User: The target is NrdH-redoxin: MATKIIVYTKNNCPNCMRAKMLLDSCPVEVEIVEKNIEESIEAYDECVNKYESNTAPTFRINGRTIMGFNEGEIMNVLGL
The starting antibody Fv, numbered sequentially along each chain, is: VH: QITLKESGPTLVKPTQTLTLTCTVSGFSLTIFEVHWIRQPPGKALEWLGVIYGTGNTRYNAAFMSRLTITKDNSKNQVVLTMNNMDPVDTATYYCARPIIFSGAFEYWGQGTLVTVSS VL: DIQMTQSPSSLSASVGDRVTITCKASQDITNYIAWYQQKPGKAPKLLIYDGSSRATGVPDRFSGSGYGTDFTFTISSLQPEDIATYFCQQYLSTPWTFGQGTKLEIK

This is the structural model for those sequences.
């Protein structure tokens, strides 16, 4: 069963690209939903106000919010 | 044009409560967060906390026991309240808004110096 | 808390000089670093964010580089109006923390 990951991104974001590369190479099965906050005020409001994260990228994994490209925390939540 | 401006007393006695108001223009407080940051004379900036569009807050643990941030969306005002002031709290207090989706602060108020002394 | 250690604490340089200021983070912050200019009695002005991106209206002579823990801020050709104190800031995790500053003087 794939782990659903929501990734909040912005344009011209090197850490967003690093995040996609990390998740694409991930040994656990993941389903990635990307929401670009520059293309949707609703995505911005969700990420910043609902999940209280103002750093790109932000991840929603298994009910947890990970602020920024924190590789160690991402791997930990994924059981790696 | 985005602007922020701090207002409030410039002199406070030890043990008193400080109340500062940040008046904003050019953006909606229902969507965008506002931060409070202070700078003791000759020292590094210290992040105090944030209030989000929802009205939820997050505080620096070093100050959270005596710090409250509130807002009135219709008045474009964010209010900092800090209890039990001490001379070490003497600083210039700023409100600021970050760049969209970055923790870097592009928009700052001019700051207000608050002196805590007998 | 992530500590930001900045060096040097002060420096003096001539107009046209290349100026370099460094910050070291106490843990890996990837590129979540900003650089500010602050003149006496004024609020900080954002120059660089996300490691190397220039804020709107910031001249090309200002640049930033680095990744992880070691970061460099550079003024390629110092101008008279660049006399100020410069600070770094991390924004990987709260509380956001700032370097103690580098006072830049022109001789």
């Amino acid at each position: 069963m794939a782990t659903k990951i929501i990734v909040y991104t912005k344009n011209n974001c090197p850490n967003c690209m690093r995040a996609k590369m990390l998740l694409d190479s991930c040994p656990v099965e993941v389903e990635i939903v990307e929401k670009n906050i520059e293309e949707s005020i609703e995505a911005y409001d969700e990420c910043v106000n609902k999940y209280e994260s103002n750093t790109a990228p932000t991840f929603r994994i298994n009910g947890r919010t990970i602020m920024g490209f924190n590789e160690g925390e991402i791997m930990n939540v994924l059981g790696l | 044009q985005i602007t922020l401006k701090e207002s409030g007393p410039t002199l406070v006695k030890p043990t008193q409560t400080l109340t500062l108001t940040c008046t904003v223009s050019g953006f909606s407080l229902t969507i965008f967060e506002v931060h409070w940051i202070r700078q003791p004379p000759g020292k590094a900036l210290e992040w105090l906390g944030v209030i989000y569009g929802t009205g939820n807050t997050r505080y620096n643990a070093a100050f959270m026991s005596r710090l409250t941030i509130t807002k009135d969306n219709s008045k474009n005002q964010v209010v900092l309240t800090m209890n039990n002031m001490d001379p070490v709290d003497t600083a210039t207090y700023y409100c600021a808004r970050p760049i969209i989706f970055s923790g870097a602060f592009e928009y700052w108020g001019q700051g207000t110096l608050v002196t805590v002394s007998s | 808390d992530i500590q930001m250690t900045q060096s040097p604490s002060s420096l003096s340089a001539s107009v046209g000089d290349r100026v370099t200021i460094t910050c070291k983070a106490s843990q890996d912050i990837t590129n979540y670093i900003a650089w500010y200019q602050q003149k006496p009695g004024k609020a900080p002005k954002l120059l660089i964010y996300d490691g190397s991106s220039r804020a709107t209206g910031v001249p090309d002579r200002f640049s930033g580089s680095g990744y992880g823990t070691d970061f460099t801020f550079t003024i390629s050709s110092l101008q008279p109006e660049d006399i100020a104190t410069y600070f770094c800031q991390q924004y990987l995790s709260t509380p956001w923390t700032f370097g103690q500053g580098t006072k830049l003087e022109i001789k």

Reply: The structures and the effects on binding described here are all computational predictions, not measurements.

User: Should I expect heavy Phe32→Tyr with heavy Phe101→Ile to boost binding?

Reply: No, expect about the same binding. Heavy Tyr32 rests against target Tyr44 just as the phenylalanine does. The smaller heavy Ile101 still touches target Lys10, Ile37, Cys47, Val48, Asn54 and Thr55, but gives up Tyr8, Thr9, Ala56 and a backbone hydrogen bond to Lys10. The ring at heavy 101 therefore seems dispensable. The starting design remains the parent.

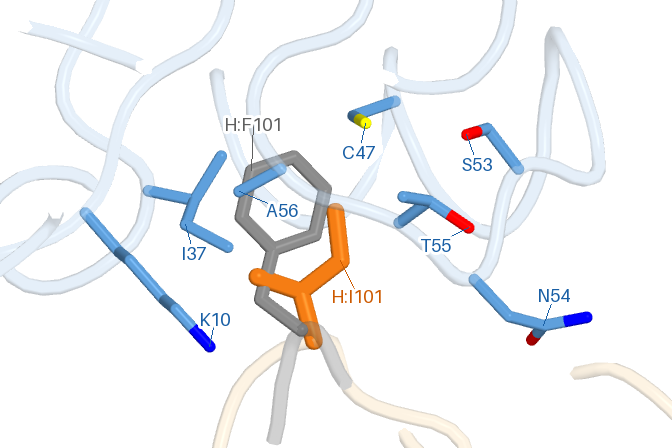
Heavy Phe101→Ile near target Lys10, Ile37 and Asn54, with the old side chain gray, the new one orange and target residues blue. Each close-up shows one of several predicted models, with close polar atoms joined by dashes; some don't hold up in repeat predictions, and the text doesn't count them.

User: Does light Asp50→Ala make this a weaker binder?

Reply: Yes, it is predicted to be weaker. Light Asp50, in CDR-L2, forms a salt bridge with target Lys10, whereas the short, uncharged alanine makes no lasting contact. The hydrogen bond from the heavy Phe101 backbone to that lysine also disappears, suggesting that the aspartate helps hold the region in place. The parent keeps its aspartate.

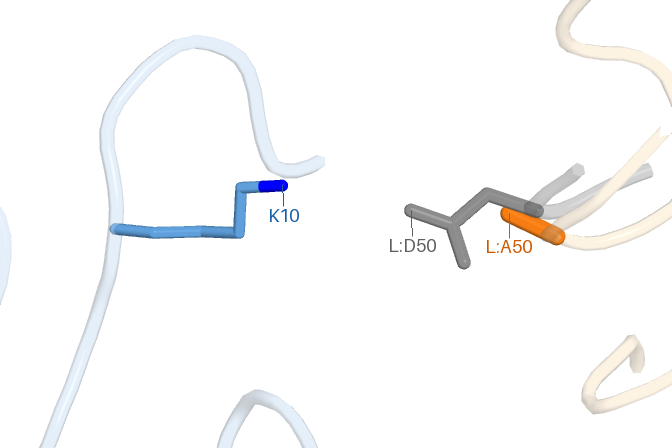
Light Asp50→Ala beside target Lys10.

User: Characterise the effect of light Leu92→Ile with light Thr94→Arg on binding.

Reply: Very favourable: predicted binding improves greatly, and this becomes the parent. In CDR-L3, light Thr94 has no stable contact, while the longer arginine hydrogen-bonds to the backbone of target Glu52. Light Ile92 only grazes target Met67 and Gly68, much as leucine grazes Met67, and light Thr30 loses its hydrogen bond to target Asn15. The arginine's reach is a plausible contributor, though this trial cannot separate the mutations.

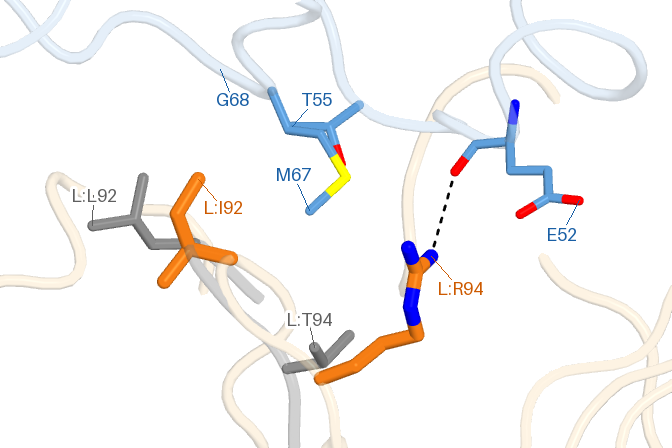
Light Leu92→Ile and Thr94→Arg with target Glu52, Thr55, Met67 and Gly68.

User: Should I expect light Arg94→Tyr to boost binding?

Reply: No, expect a decline. The tyrosine lies against target Met67 instead of bonding to the Glu52 backbone, and the heavy Ile99 backbone loses a hydrogen bond to target Asn54. A flexible, positive donor apparently suits this spot near a glutamate better than a ring does. Light Arg94 stays.

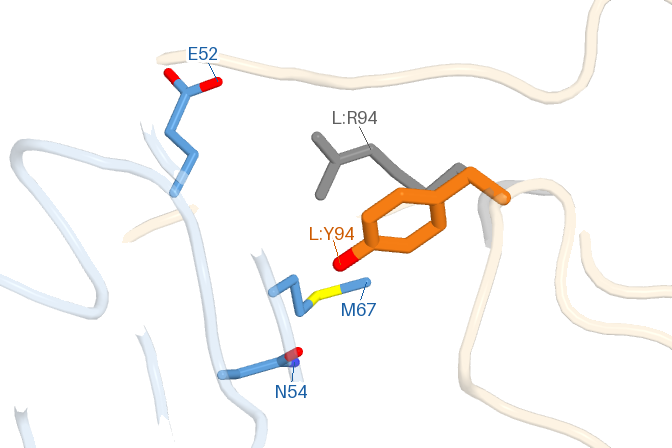
Light Arg94→Tyr with target Glu52, Asn54 and Met67.

User: Does light Asp50→Tyr weaken binding?

Reply: Yes, modelled binding is weaker, so the parent stands. The tyrosine finds a hydrogen bond to the backbone of target Ala56, but the salt bridge to target Lys10 goes, along with the heavy Phe101 backbone bond to it. With both a small and a large neutral residue falling short, the negative charge is probably what matters.

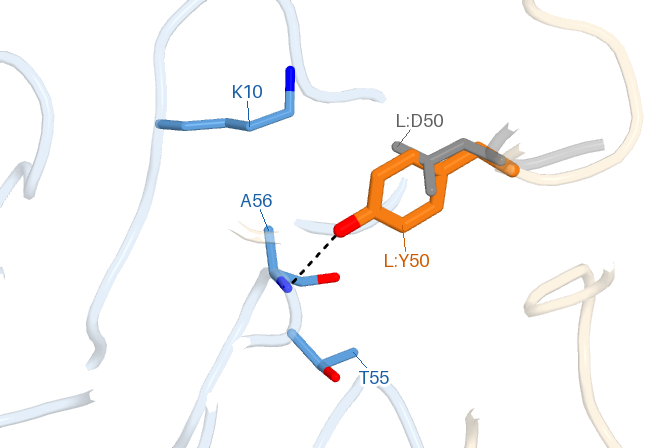
Light Asp50→Tyr with target Lys10, Thr55 and Ala56.

User: Characterise the combined effect of heavy Glu33→Tyr, light Thr30→Ser and light Tyr32→Trp.

Reply: Very unfavourable: computed binding suffers badly, and none is kept. Light Tyr32, in CDR-L1, sits against target Thr55 and Gly68 while hydrogen-bonding to Asn15 and the backbones of Ala56 and Phe69. Tryptophan preserves the packing but has no hydroxyl and makes none of those bonds. Heavy Tyr33 trades a hydrogen bond to target Asn54 for contact with Val48, and light Ser30 loses the threonine's faint contacts. The missing polar bonds are a likely cause, though no single mutation can be blamed.

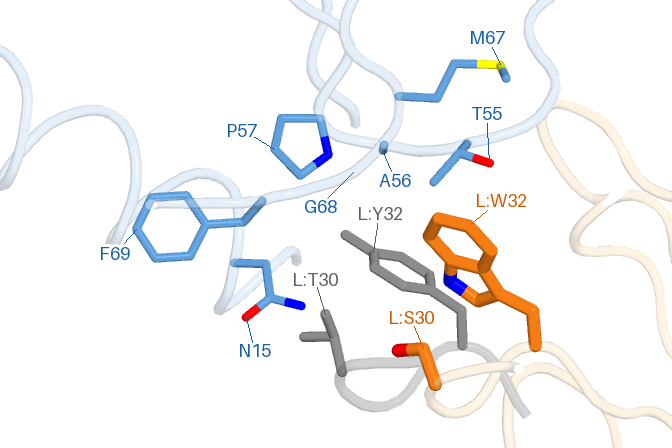
Light Tyr32→Trp and Thr30→Ser near target Asn15, Thr55, Ala56, Gly68 and Phe69.

User: Should I expect a boost from heavy Glu33→Gln, Ile100→Arg and Phe101→Val?

Reply: Yes, a boost is likely, and all three enter the parent. Heavy Gln33 retains the hydrogen bond to target Asn54. In CDR-H3, heavy Ile100 simply leans on target Tyr44, whereas arginine lies along Ile41 and Tyr44 and hydrogen-bonds to the backbones of Ile37 and Glu38. Heavy Val101 keeps the backbone bond to target Lys10 and touches Glu38, but surrenders the ring's broad packing, and heavy Ile99 and Ser102 lose backbone bonds to target Asn54. The arginine's mix of packing and polar bonding may outweigh those losses, but the gain belongs to the set.

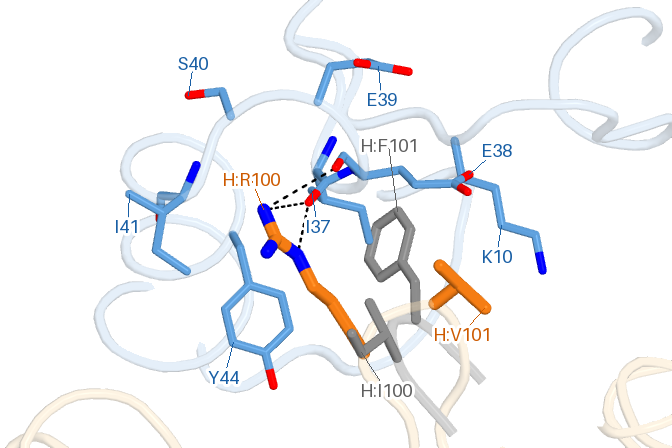
Heavy Phe101→Val and Ile100→Arg near target Lys10, Ile37, Glu38, Ile41 and Tyr44.

User: Does light Tyr32→Arg make the antibody a weaker binder?

Reply: Yes, far weaker in the prediction. The arginine touches and hydrogen-bonds to target Thr55, but abandons the tyrosine's links to Asn15, Ala56, Gly68 and Phe69. Light Ile92 also loses its packing with target Met67, and light Arg94 its bond to target Glu52. As a lone mutation, this points to a site that needs the flat ring and its hydroxyl. The tyrosine stays.

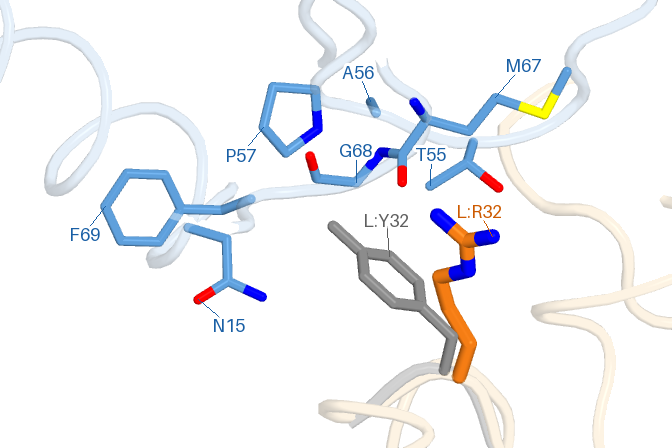
Light Tyr32→Arg among target Asn15, Thr55, Ala56, Gly68 and Phe69.

User: Characterise the effect of heavy Tyr52→Phe.

Reply: Neutral: predicted binding is essentially unaltered. Either ring at this CDR-H2 position rests on target Glu52, so this tyrosine's hydroxyl appears to add little. The parent is unchanged.

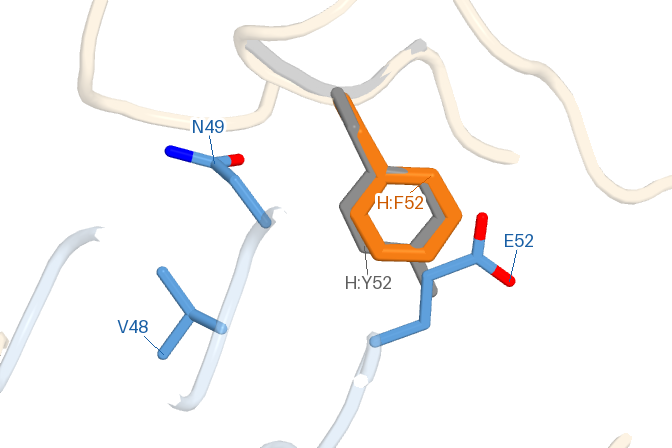
Heavy Tyr52→Phe with target Val48, Asn49 and Glu52.

User: Should I expect heavy Pro98→His to boost binding?

Reply: No, expect a decline. Both residues merely brush target Asn54, so the contacts do not explain it. Proline's restricted backbone may help shape CDR-H3, and the parent retains it.

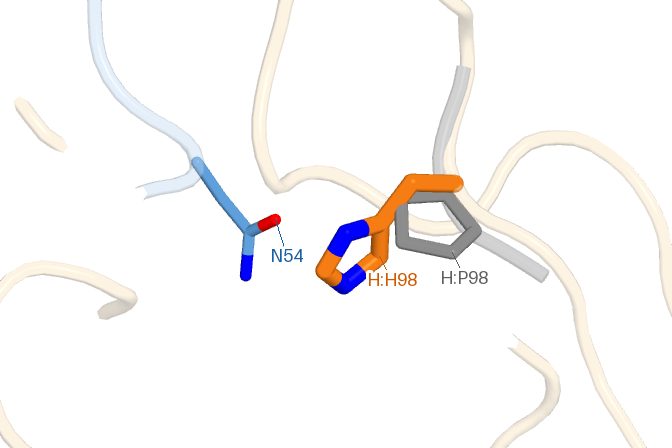
Heavy Pro98→His beside target Asn54.

User: Do heavy Tyr52→Ile and Arg100→Gly together weaken binding?

Reply: Yes, it is expected to be much weaker, and neither is carried forward. Heavy Ile52 still contacts target Glu52. Heavy Gly100, with no side chain, loses the bonds to target Ile37 and Glu38 and the packing on Ile41, and scarcely reaches Tyr44. Hydrogen bonds from heavy Gln33 to target Asn54 and heavy Val101 to target Lys10 go too. Removing the arginine looks costly, although the isoleucine could share responsibility.

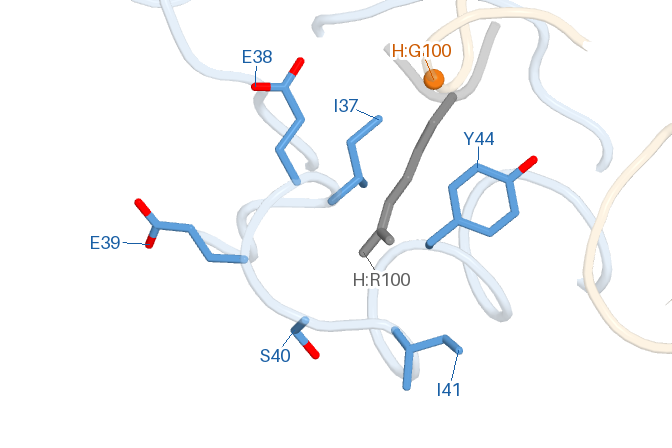
Heavy Arg100→Gly near target Ile37, Glu38, Ser40, Ile41 and Tyr44.

User: Characterise the effect of heavy Thr54→Phe with light Tyr49→Phe and light Asp50→Phe.

Reply: Very unfavourable: predicted binding drops sharply, so the parent stands. In the parent, heavy Thr54 sits against target Asn49, light framework Tyr49 skims target Lys10, and light Asp50 pairs with that lysine. The variant cannot be placed reliably on the target, so its contacts are unknown. Losing the charge would fit the earlier trials at light 50, but that is only an inference.

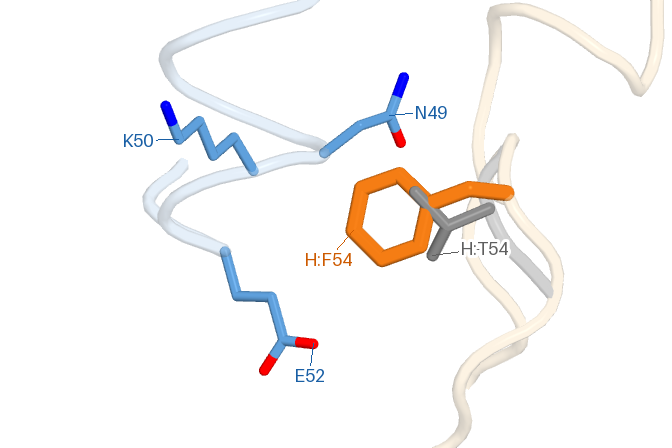
Heavy Thr54→Phe, laid onto the parent's pose, with target Asn49, Lys50 and Glu52.

User: Should I expect heavy Asn56→Tyr to improve binding?

Reply: No, a decline is likely. Heavy Asn56, in CDR-H2, hydrogen-bonds to target Glu52, while tyrosine only presses against it. Light Arg94 gains a salt bridge to that glutamate, evidently without making up the difference. The carboxylate seems better served by a compact donor here, and the asparagine stays.

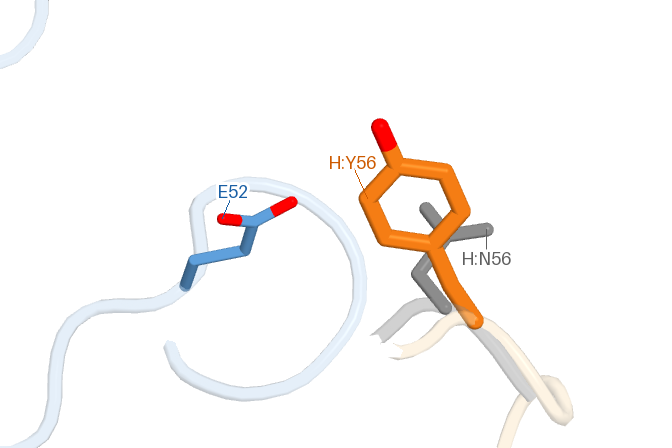
Heavy Asn56→Tyr beside target Glu52.

User: Does heavy Ile99→Gly make this a weaker binder?

Reply: No, it is predicted to be a stronger one, and it becomes the parent. Neither residue holds a steady contact with the target, so there is no direct explanation. Elsewhere, light Arg94 gains a salt bridge with target Glu52, this time with heavy Asn56 still bonded. Glycine may let CDR-H3 settle more comfortably, though that is conjecture.

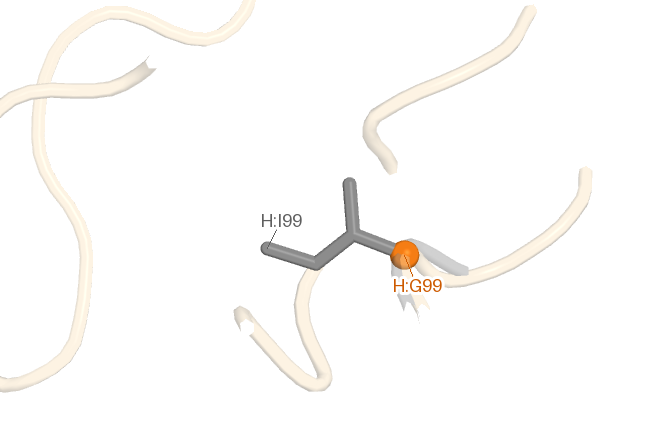
Heavy Ile99→Gly, with no target residue near enough to be drawn.

User: Characterise the effect of heavy Phe32→Val, light Tyr32→Ser and light Asp50→Lys together.

Reply: Very unfavourable: modelled binding suffers heavily, and the parent is retained. Heavy Val32 loses the ring's contact with target Tyr44. Light Ser32 replaces the tyrosine's whole network with a hydrogen bond to target Thr55. Light Lys50 bonds to the backbone of target Asn12, but forfeits the salt bridge and brings a like charge near target Lys10. Any of these could contribute.

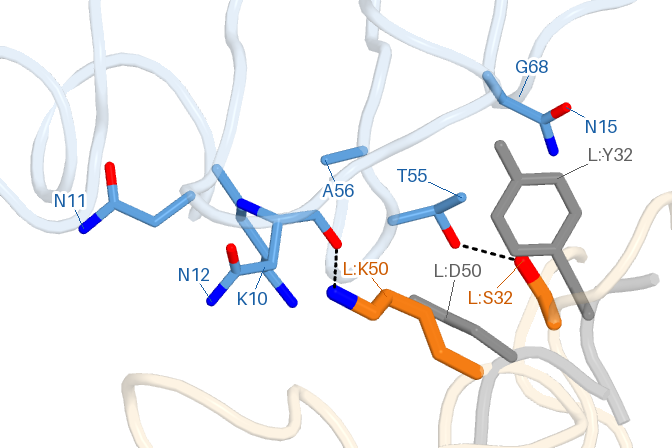
Light Tyr32→Ser and Asp50→Lys near target Lys10, Asn12, Asn15 and Thr55.

User: Should I expect heavy Gly53→Thr, heavy Arg58→Ala and light Tyr32→His to boost binding?

Reply: No, expect a steep decline, so none is adopted. Heavy Thr53 keeps the backbone bond to target Asn49 and adds side-chain bonds to Asp45 and Asn49, but heavy Ile31 and Thr54 lose packing on that helix. Heavy Ala58 gives up the salt bridge to target Glu52. Light His32 holds on to target Thr55 and Ala56 but not Asn15, Gly68 or Phe69. The new bonds apparently cannot offset such widespread losses.

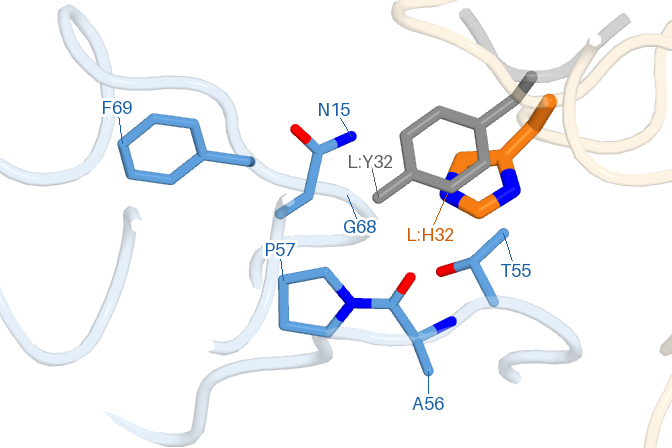
Light Tyr32→His with target Asn15, Thr55, Ala56, Gly68 and Phe69.

User: Which design comes out best overall?

Reply: The best carries heavy Glu33→Gln, Ile99→Gly, Ile100→Arg and Phe101→Val, plus light Leu92→Ile and Thr94→Arg. It is predicted to bind far better than the start, and its interface is modelled with confidence.

Its sequence is: VH: QITLKESGPTLVKPTQTLTLTCTVSGFSLTIFQVHWIRQPPGKALEWLGVIYGTGNTRYNAAFMSRLTITKDNSKNQVVLTMNNMDPVDTATYYCARPGRVSGAFEYWGQGTLVTVSS VL: DIQMTQSPSSLSASVGDRVTITCKASQDITNYIAWYQQKPGKAPKLLIYDGSSRATGVPDRFSGSGYGTDFTFTISSLQPEDIATYFCQQYISRPWTFGQGTKLEIK

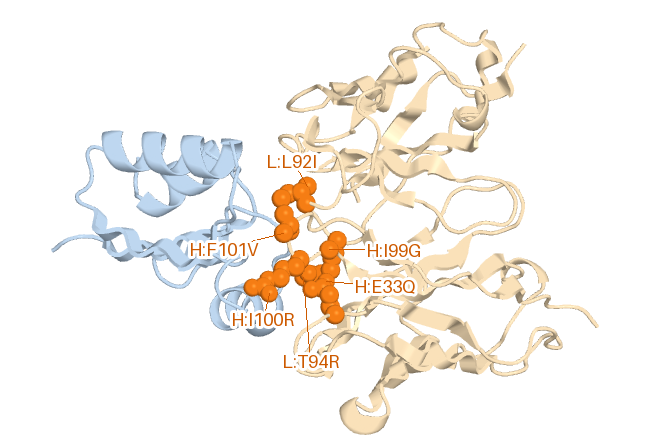
The final complex, with the target pale blue, the binder pale orange and the side chains that differ from the start as orange spheres.

User: What does this target want from a binder?

Reply: On the light chain, the predictions favour tyrosine at 32, packing on target Thr55 and Gly68 while bonding to Asn15, Ala56 and Phe69, and a negative charge at 50, opposite target Lys10. Around target Glu52 they favour donors and positive charge: light Arg94 and heavy Asn56 are each supported by a single mutation, heavy Arg58 only by a combined trial. At heavy 52, tyrosine and phenylalanine serve about equally.

In CDR-H3, they favour proline at heavy 98, glycine at 99 and arginine at 100, reaching the target's Ile37 to Ser40 backbone and lying along Ile41 and Tyr44. That arginine's benefit is seen alongside heavy Gln33 and Val101, never alone, and heavy 101 seems not to need a ring.

The predictions argue against replacing light Tyr32, removing the charge at light 50, or putting tyrosine at light 94 or heavy 56, where a hydrogen bond is traded for packing alone.